The target is an ankyrin repeat domain-containing protein from Paenibacillus selenitireducens.

Target sequence: MPVGNAHGDLERIKQLLDQEPGLINASWDWGNGDWETALGATAHMGRKDIASFLLSKGARIDLFATAMLGKIDIVIAMLTDNPNLKHSLGPHGIPLINHAEAGGDDSLTVVEYLRQ

Starting minibinder: QRVTARIRFDDGTVYLNVYRDGDKLVVVVISVESDSDDDDDDDLVRDAVLFVELLFLVFPDLLQ

Predicted structure:
């Protein structure tokens, strides 16, 4: 089960971004150039409400977040432009399809698309 | 476990260690590399602590 404090987490995150808007695209280097933003973390953690909020505040959207959020038209457009992105790895070496899987039922269309 | 990392903001970089002490995250700032103004170092330190909190809220297993 997801942690039972998801509403409280989002409310605290809103306070943090209101206090310091510069956090929105800050990135953490885990080492060896494995950079992670807050949006990137939501994308492999499946935190859809947090991801949507971050995007509304100017987070730079990426393929991994679009896959987790089930945005099939965006995923198709990006992979049509560059098919090599299908095998992209996000933070922690997590494949694109695993981000789509983290999105649950809302992202099943993306999962099935990536399995082709 | 103790993680050494760096956080990149638009106006500088903060080098730090983070480790868990019970239910708390401890942030130890090692250095700040401000792009323009030494007076901004205190702001970057504060921002780094806030960003660690942000990541922990999204990713509670940030440190195993």
């Amino acid at each position: 089960m997801p942690v039972g404090n998801a509403h409280g987490d989002l409310e605290r995150i809103k306070q943090l971004l209101d206090q310091e808007p510069g956090l929105i695209n800050a990135s953490w280097d885990w080492g060896n150039g494995d950079w992670e933003t807050a949006l990137g973390a939501t994308a492999h953690m499946g935190r859809k409400d947090i991801a949507s909020f971050l995007l509304s505040k100017g987070a730079r959207i990426d393929l991994f977040a679009t896959a987790m959020l089930g945005k099939i038209d965006i995923v198709i457009a990006m992979l049509t432009d560059n098919p090599n992105l299908k095998h992209s790895l996000g933070p922690h070496g997590i494949p694109l399809i695993n981000h789509a899987e983290a999105g649950g039922d809302d992202s099943l269309t993306v999962v099935e698309y990536l399995r082709q | 476990q103790r993680v050494t990392a760096r956080i990149r903001f638009d106006d500088g970089t903060v080098y730090l260690n983070v480790y868990r002490d019970g239910d708390k995250l401890v942030v130890v700032v090692i250095s700040v590399e401000s792009d323009s103004d030494d007076d901004d170092d205190d702001d970057l330190v504060r921002d780094a602590v806030l960003f660690v909190e942000l990541l922990f809220l999204v990713f509670p297993d940030l440190l195993q």

All structures and outcomes described here come from computation, and none has been measured in the laboratory.

What happens when the binder receives Val58→Leu, at the end of its helix, and Phe59→Glu, in the following loop?

It is predicted to bind more tightly. Leu58 keeps valine's contacts with target Ala41 and Thr42 and also reaches Ile13, Ala38 and Ile50. Where phenylalanine rested against target His44 and His92, Glu59 forms hydrogen bonds to them, despite the like charge of target Glu36 nearby. Fuller packing and polar pairing may each contribute. Both edits are kept, and this design becomes the parent, the best so far, on which each step builds until it is replaced.

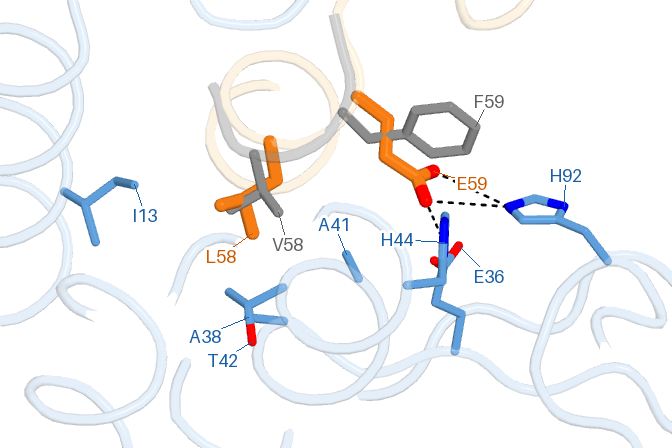
Val58→Leu and Phe59→Glu near target Ile13, Ala38, His44 and His92, with old side chains gray, new ones orange and target residues blue. These views use one predicted model apiece and draw its polar contacts as dashes; the text follows the consensus of the predictions, so the two can differ.

How does the parent respond to Val18→Gln in the second strand and Asp61→Met in the final loop?

The pair is expected to hurt. Position 18 trades target Trp28 for Trp30, which binder Val3 stops touching, while Met61 finds a new contact with target Met45. Losing a nonpolar neighbor of target Trp28 may cost more than the methionine adds.

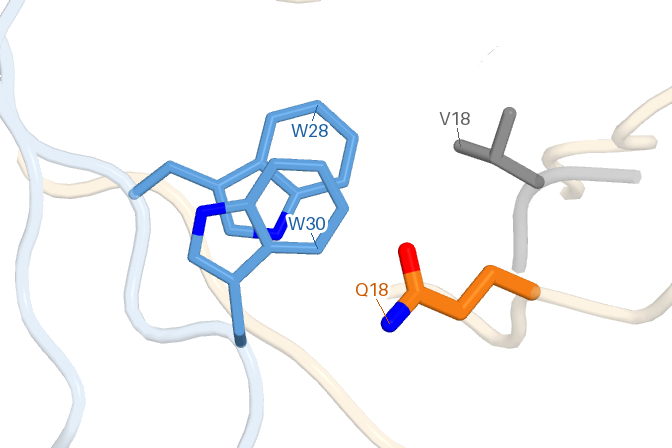
Val18→Gln beside target Trp28 and Trp30.

What follows from Ile7→His in the first strand together with Asp47→Lys in the helix?

Binding is predicted to be far weaker. His7 stays against target Trp28 and hydrogen-bonds to the backbone of target Ser27, but binder Arg8 loses its backbone bond to that serine, and binder Phe9 leaves target Ala26. Lys47 still touches target Glu20, so disturbed strand pairing seems the likelier cause.

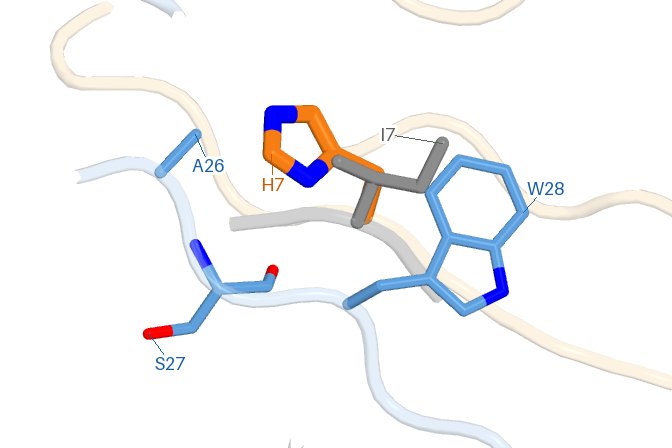
Ile7→His with target Ala26, Ser27 and Trp28.

What if each of the first two strands takes an edit, Arg8→Asn and Val18→Ile?

The variant underperforms badly in silico. In the parent, Arg8 pairs with the backbone of target Ser27 and lies against Trp35, while binder Val18 touches target Trp28. The variant cannot be placed reliably on the target, so there are no new contacts to explain the loss.

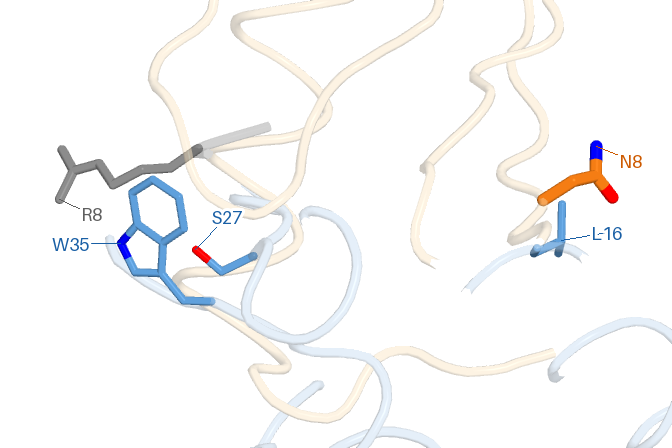
Arg8→Asn, overlaid on the parent's pose, with target Leu16, Ser27 and Trp35.

How do Phe51→Tyr in the helix and Glu59→Ala in the loop fare?

Together they are predicted to be strongly deleterious. Tyr51 keeps most of the old ring's packing and gains hydrogen bonds to the target backbone at Ala26 and Glu36. Ala59 touches only target Met45, giving up the bonds to His44 and His92. That loss is a plausible cause, though burying a hydroxyl at position 51 could also be costly.

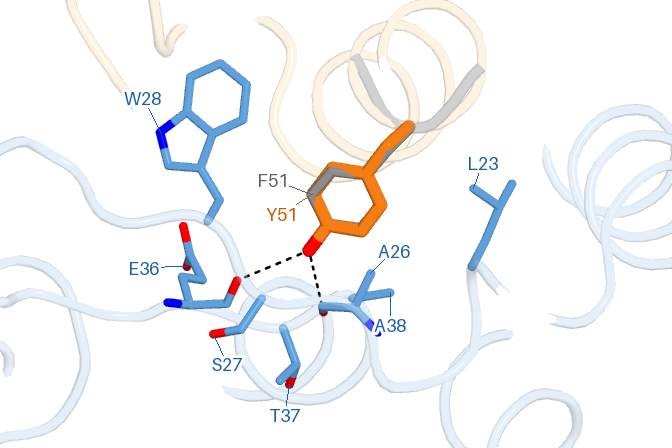
Phe51→Tyr among target Leu23, Ala26, Trp28 and Glu36.

What is the effect of two loop edits, Glu59→Arg and Asp61→Asn?

This step is predicted to be harmful. Arg59 forms a salt bridge with target Glu36 and still hydrogen-bonds to His92, but no longer to His44. Binder Leu58 also loses its backbone bond to target Arg47, and position 61 has no lasting contact either way. Matching the nearby charge apparently does not repay the lost hydrogen bonds.

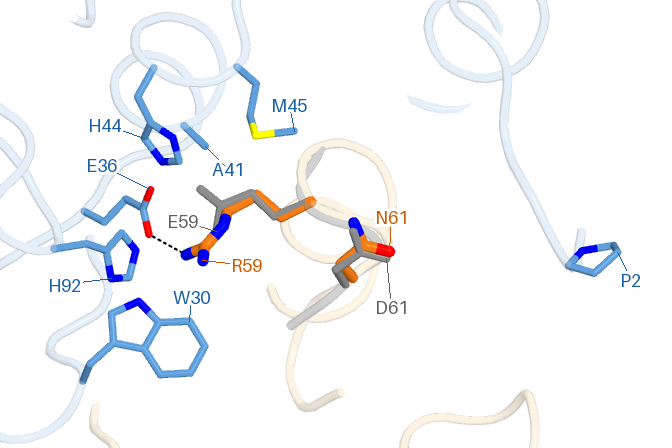
Glu59→Arg and Asp61→Asn with target Glu36, His44, Met45 and His92.

Suppose the helix takes Glu53→Arg and the loop takes Pro60→Ser. What results?

The design is predicted to bind more weakly. Glu53 forms a salt bridge with target Arg12 and touches target Leu16, whereas Arg53 holds neither, probably because the two arginines repel. Ser60 also drops proline's faint contact with target Arg47 and may loosen the loop.

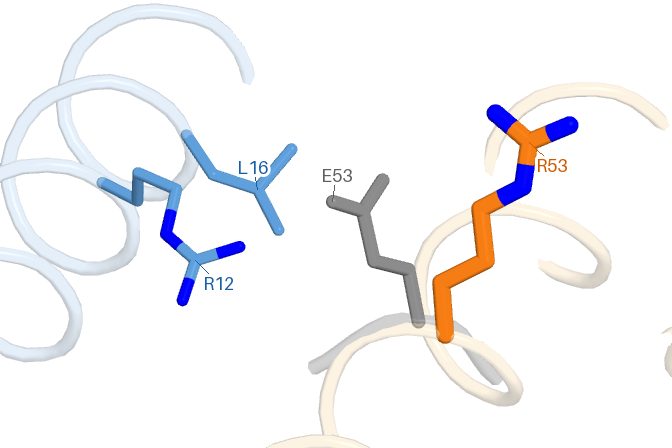
Glu53→Arg beside target Arg12 and Leu16.

And if Glu53→Arg is paired with Pro60→Lys?

This version also underperforms the parent in silico. Lys60 gains a salt bridge with target Asp9, but Arg53 again has no stable partner. The shared loss of the bridge to target Arg12 points to position 53, although neither step tests it alone.

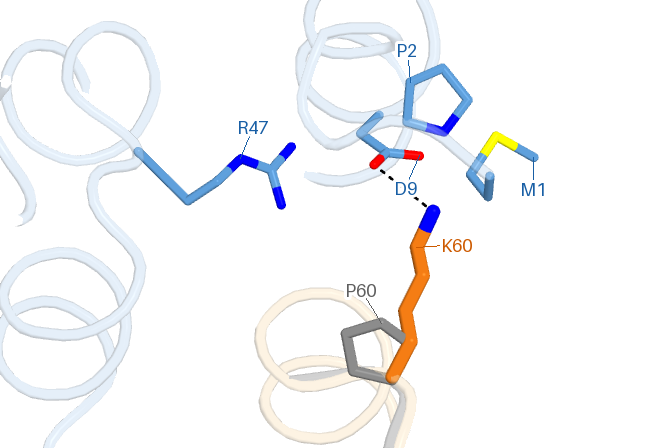
Pro60→Lys near target Asp9 and Arg47.

What comes of Asp47→Ala and Leu50→Arg, a helical turn apart?

The combination is predicted to be neutral, and the parent stays. Ala47 removes a negative charge beside target Glu20. Arg50 gives up target Leu23 and approaches the like charge of Arg12, but keeps target Leu16 and hydrogen-bonds to Gln19. Gains and losses may cancel on this partly polar surface.

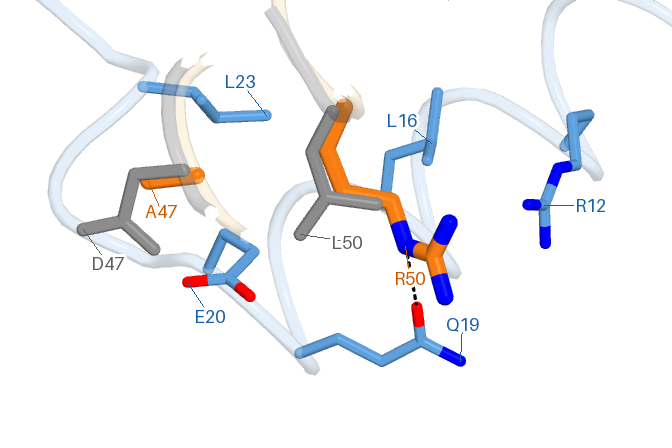
Leu50→Arg and Asp47→Ala with target Arg12, Leu16, Gln19, Glu20 and Leu23.

How does the design do with Arg8→Glu in the first strand and Leu54→Met in the helix?

These edits are predicted to be harmless, but they bring no gain and are not kept. Glu8 preserves the backbone bond to target Ser27 and the contact with Trp35, suggesting that neither needs a positive charge. Met54, flexible and nonpolar, covers target Ile13, Leu16, Leu23 and Ala38 as leucine does.

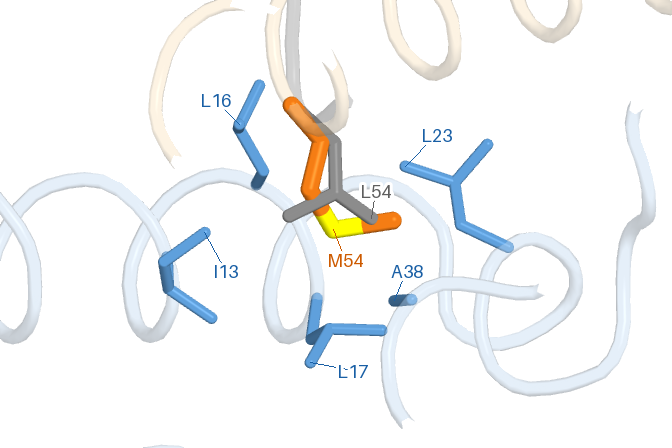
Leu54→Met among target Ile13, Leu16, Leu23 and Ala38.

What do Val52→Ala in the helix and Leu62→Met in the loop bring?

They are predicted to be beneficial, and both pass into the new parent. Ala52 touches target Trp28 as valine does, and Met62 takes leucine's place against target Trp30. With the partners unchanged, the contacts do not explain the gain or show which edit supplies it.

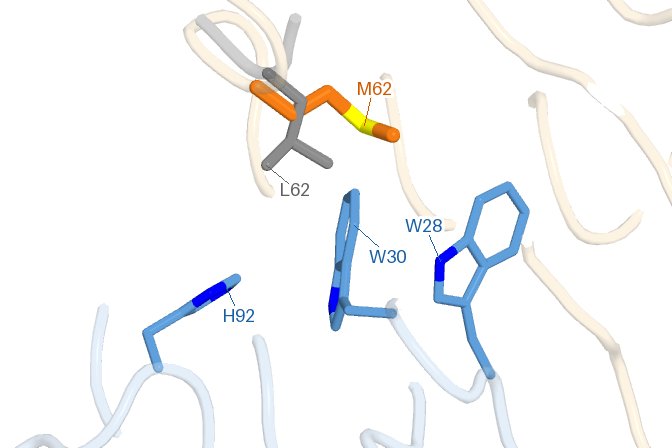
Leu62→Met with target Trp28, Trp30 and His92.

How does this parent take Arg8→Ser in the first strand and Glu59→Pro in the loop?

The step is expected to hurt greatly. Ser8 retains the contacts with target Ser27 and Trp35. Pro59, however, only grazes target Met45 and makes no bonds to His44 or His92, while binder Leu58 withdraws from target Ala38 and Ile50. Proline probably both removes the polar anchor and distorts the end of the helix.

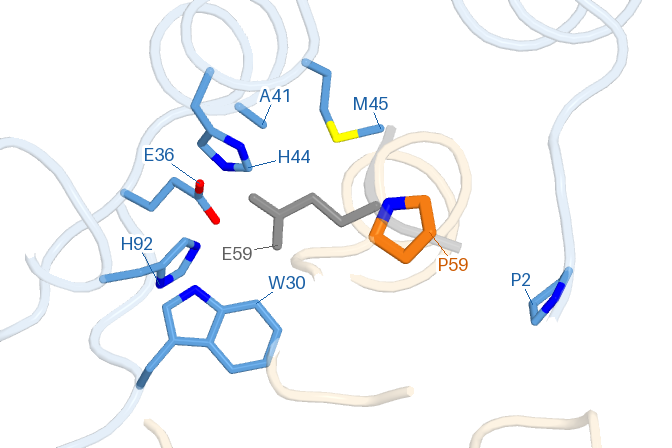
Glu59→Pro near target His44, Met45 and His92.

What happens with Asp47→Asn and Leu55→Lys, both in the helix?

Weaker binding is predicted. Asn47 remains against target Glu20 without the charge repulsion, and Lys55 keeps target Trp28 while forming a salt bridge with Glu36. These contacts look favorable and do not account for the result. One possibility is the cost of stripping water from a lysine in a site that suits leucine.

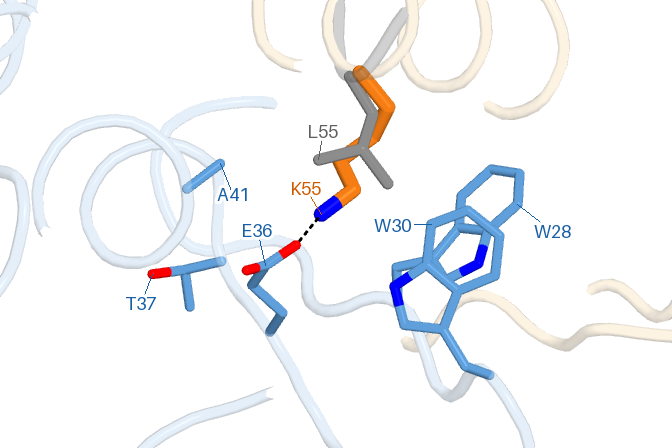
Leu55→Lys beside target Trp28 and Glu36.

What about Leu55→Phe in the helix with Glu59→Lys in the loop?

The pair is predicted to be deleterious. Phe55 adds target Trp30 and Thr37 to leucine's contacts, and Lys59 bridges to target Glu36 while still hydrogen-bonding to His44 and His92. Again the contacts offer no clear reason, a reminder that a busier interface need not fit better.

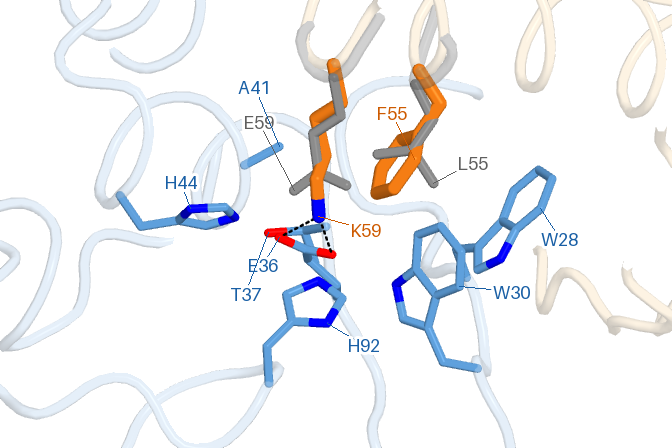
Glu59→Lys and Leu55→Phe with target Trp28, Trp30, Glu36, His44 and His92.

How do the helix edits Glu53→Asp and Leu57→Gln compare with the parent?

They are predicted to be neutral and are not carried forward. Though shorter, Asp53 keeps the salt bridge to target Arg12 and the contact with target Leu16. Gln57 still touches that arginine and adds target Ile13 and hydrogen bonds to the Gly8 backbone, while binder Leu50 loses target Leu16. Charge seems to matter more than length at position 53.

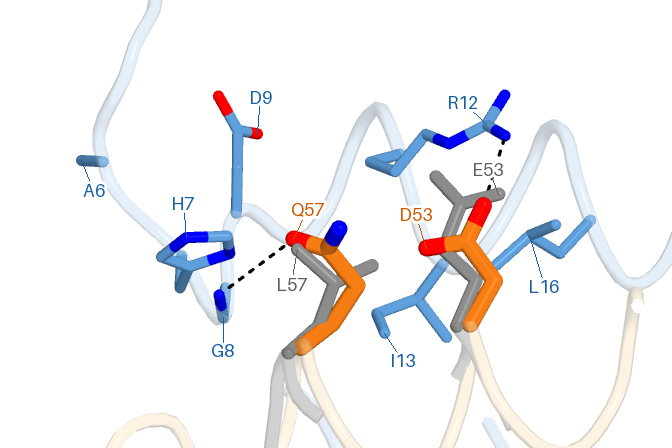
Leu57→Gln and Glu53→Asp near target Gly8, Arg12, Ile13 and Leu16.

What if the helix instead carries Glu53→Gln and Leu58→Phe?

The design underperforms in silico. Uncharged Gln53 loses the bridge to target Arg12 and only brushes target Leu16. Phe58 meets the same pocket residues as leucine, but binder Leu50 and Leu54 lose target Leu23 and Ala38, respectively. The missing acid fits the earlier pattern, and the bulky ring may also displace the helix.

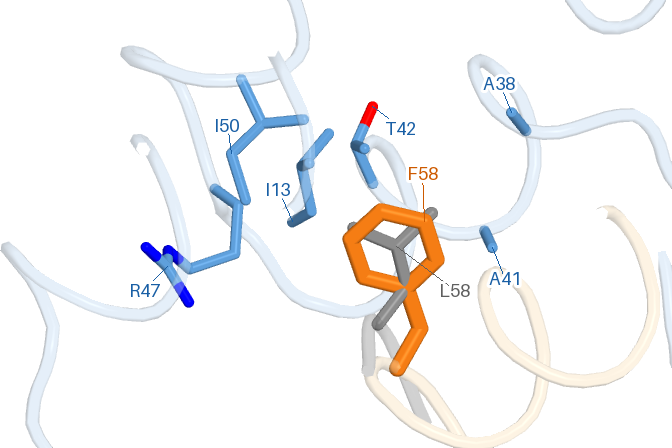
Leu58→Phe among target Ile13, Ala38, Ala41, Thr42 and Ile50.

Where do Phe9→Tyr in the first strand and Leu58→Glu in the helix lead?

They are predicted to be very harmful. Tyr9 keeps target Ala26 and adds a hydrogen bond to Glu20. Glu58 makes hydrogen bonds with target Thr42 and Arg47 but loses Ile13 and Ile50. Placing a charge in this largely nonpolar pocket is the more likely culprit.

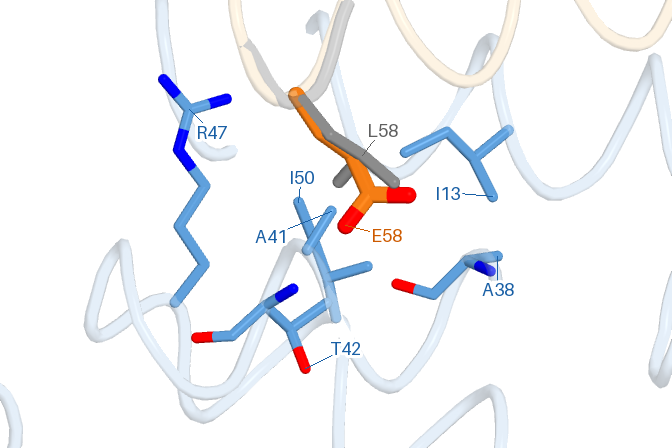
Leu58→Glu with target Ile13, Thr42, Arg47 and Ile50.

What is the result of Thr4→Leu and Phe9→Lys, both in the first strand?

The variant is predicted to bind much more weakly. Position 4 loses only a glancing contact with target Trp30. Lys9 forms a salt bridge with target Glu20 but abandons Ala26, where the phenyl ring rests. The ion pair may be a poor substitute for aromatic packing, though an effect of Leu4 cannot be excluded.

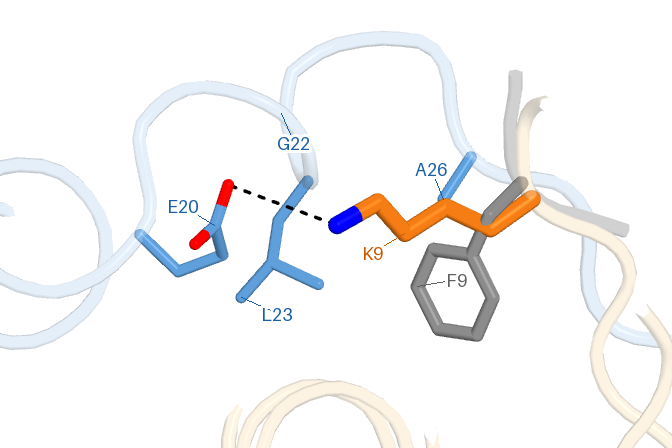
Phe9→Lys near target Glu20 and Ala26.

How does the binder fare with Phe51→Leu in the helix and Pro60→Leu in the loop?

These edits are expected to hurt severely. Leu51 still touches target Leu23 and Trp28 but no longer reaches Ala26. Leu60 exchanges a slight contact with target Met45 for one with target Val3. A smaller side chain at 51 may leave the surface poorly filled, and removing proline may make the loop less ordered.

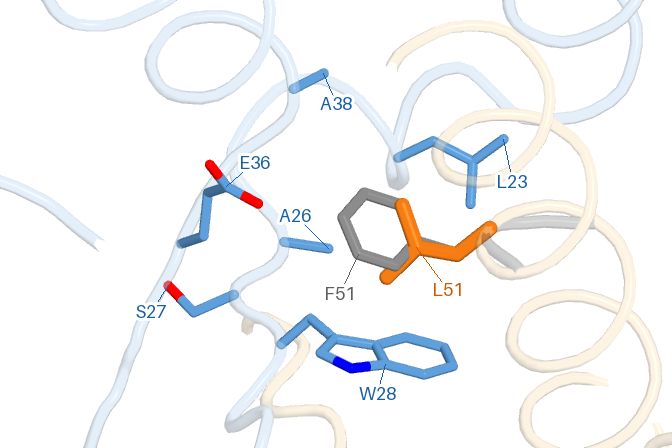
Phe51→Leu among target Leu23, Ala26 and Trp28.

The best design overall carries Val52→Ala, Val58→Leu, Phe59→Glu and Leu62→Met. It outperforms the starting binder in silico, and its interface is modelled with confidence.

Final sequence: QRVTARIRFDDGTVYLNVYRDGDKLVVVVISVESDSDDDDDDDLVRDAVLFAELLFLLEPDMLQ

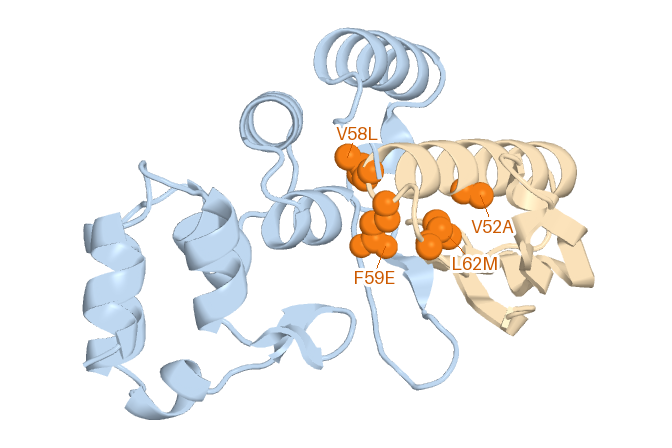
The final complex, with the target pale blue, the binder pale orange and the side chains that differ from the start as orange spheres.

The predictions favor a binder that pairs a strand with the target backbone at Ser27 and Asp29, surrounds target Trp28 with nonpolar side chains, and lays a hydrophobic helix face across the neighboring helices. Since the edits come in pairs, preferences at single positions are inferences. The favored binder strand has isoleucine at 7 and phenylalanine at 9. The helix does best with phenylalanine at 51, leucine or methionine at 54, leucine at 55, and leucine at 58, which reaches target Ile13, Ala38 and Ile50. Alanine at binder position 52 and methionine at 62 are favored together.

Around this core, the models prefer an acid at binder position 53, facing target Arg12, and glutamate at 59, facing target His44 and His92. Binder positions 47, 50 and 57 tolerate some change. The predictions argue against disturbing the strand pairing, putting charges at binder positions 9, 55 or 58, or shortening 59 to alanine or proline. They also disfavor giving up existing packing or hydrogen bonds for the sake of a new salt bridge.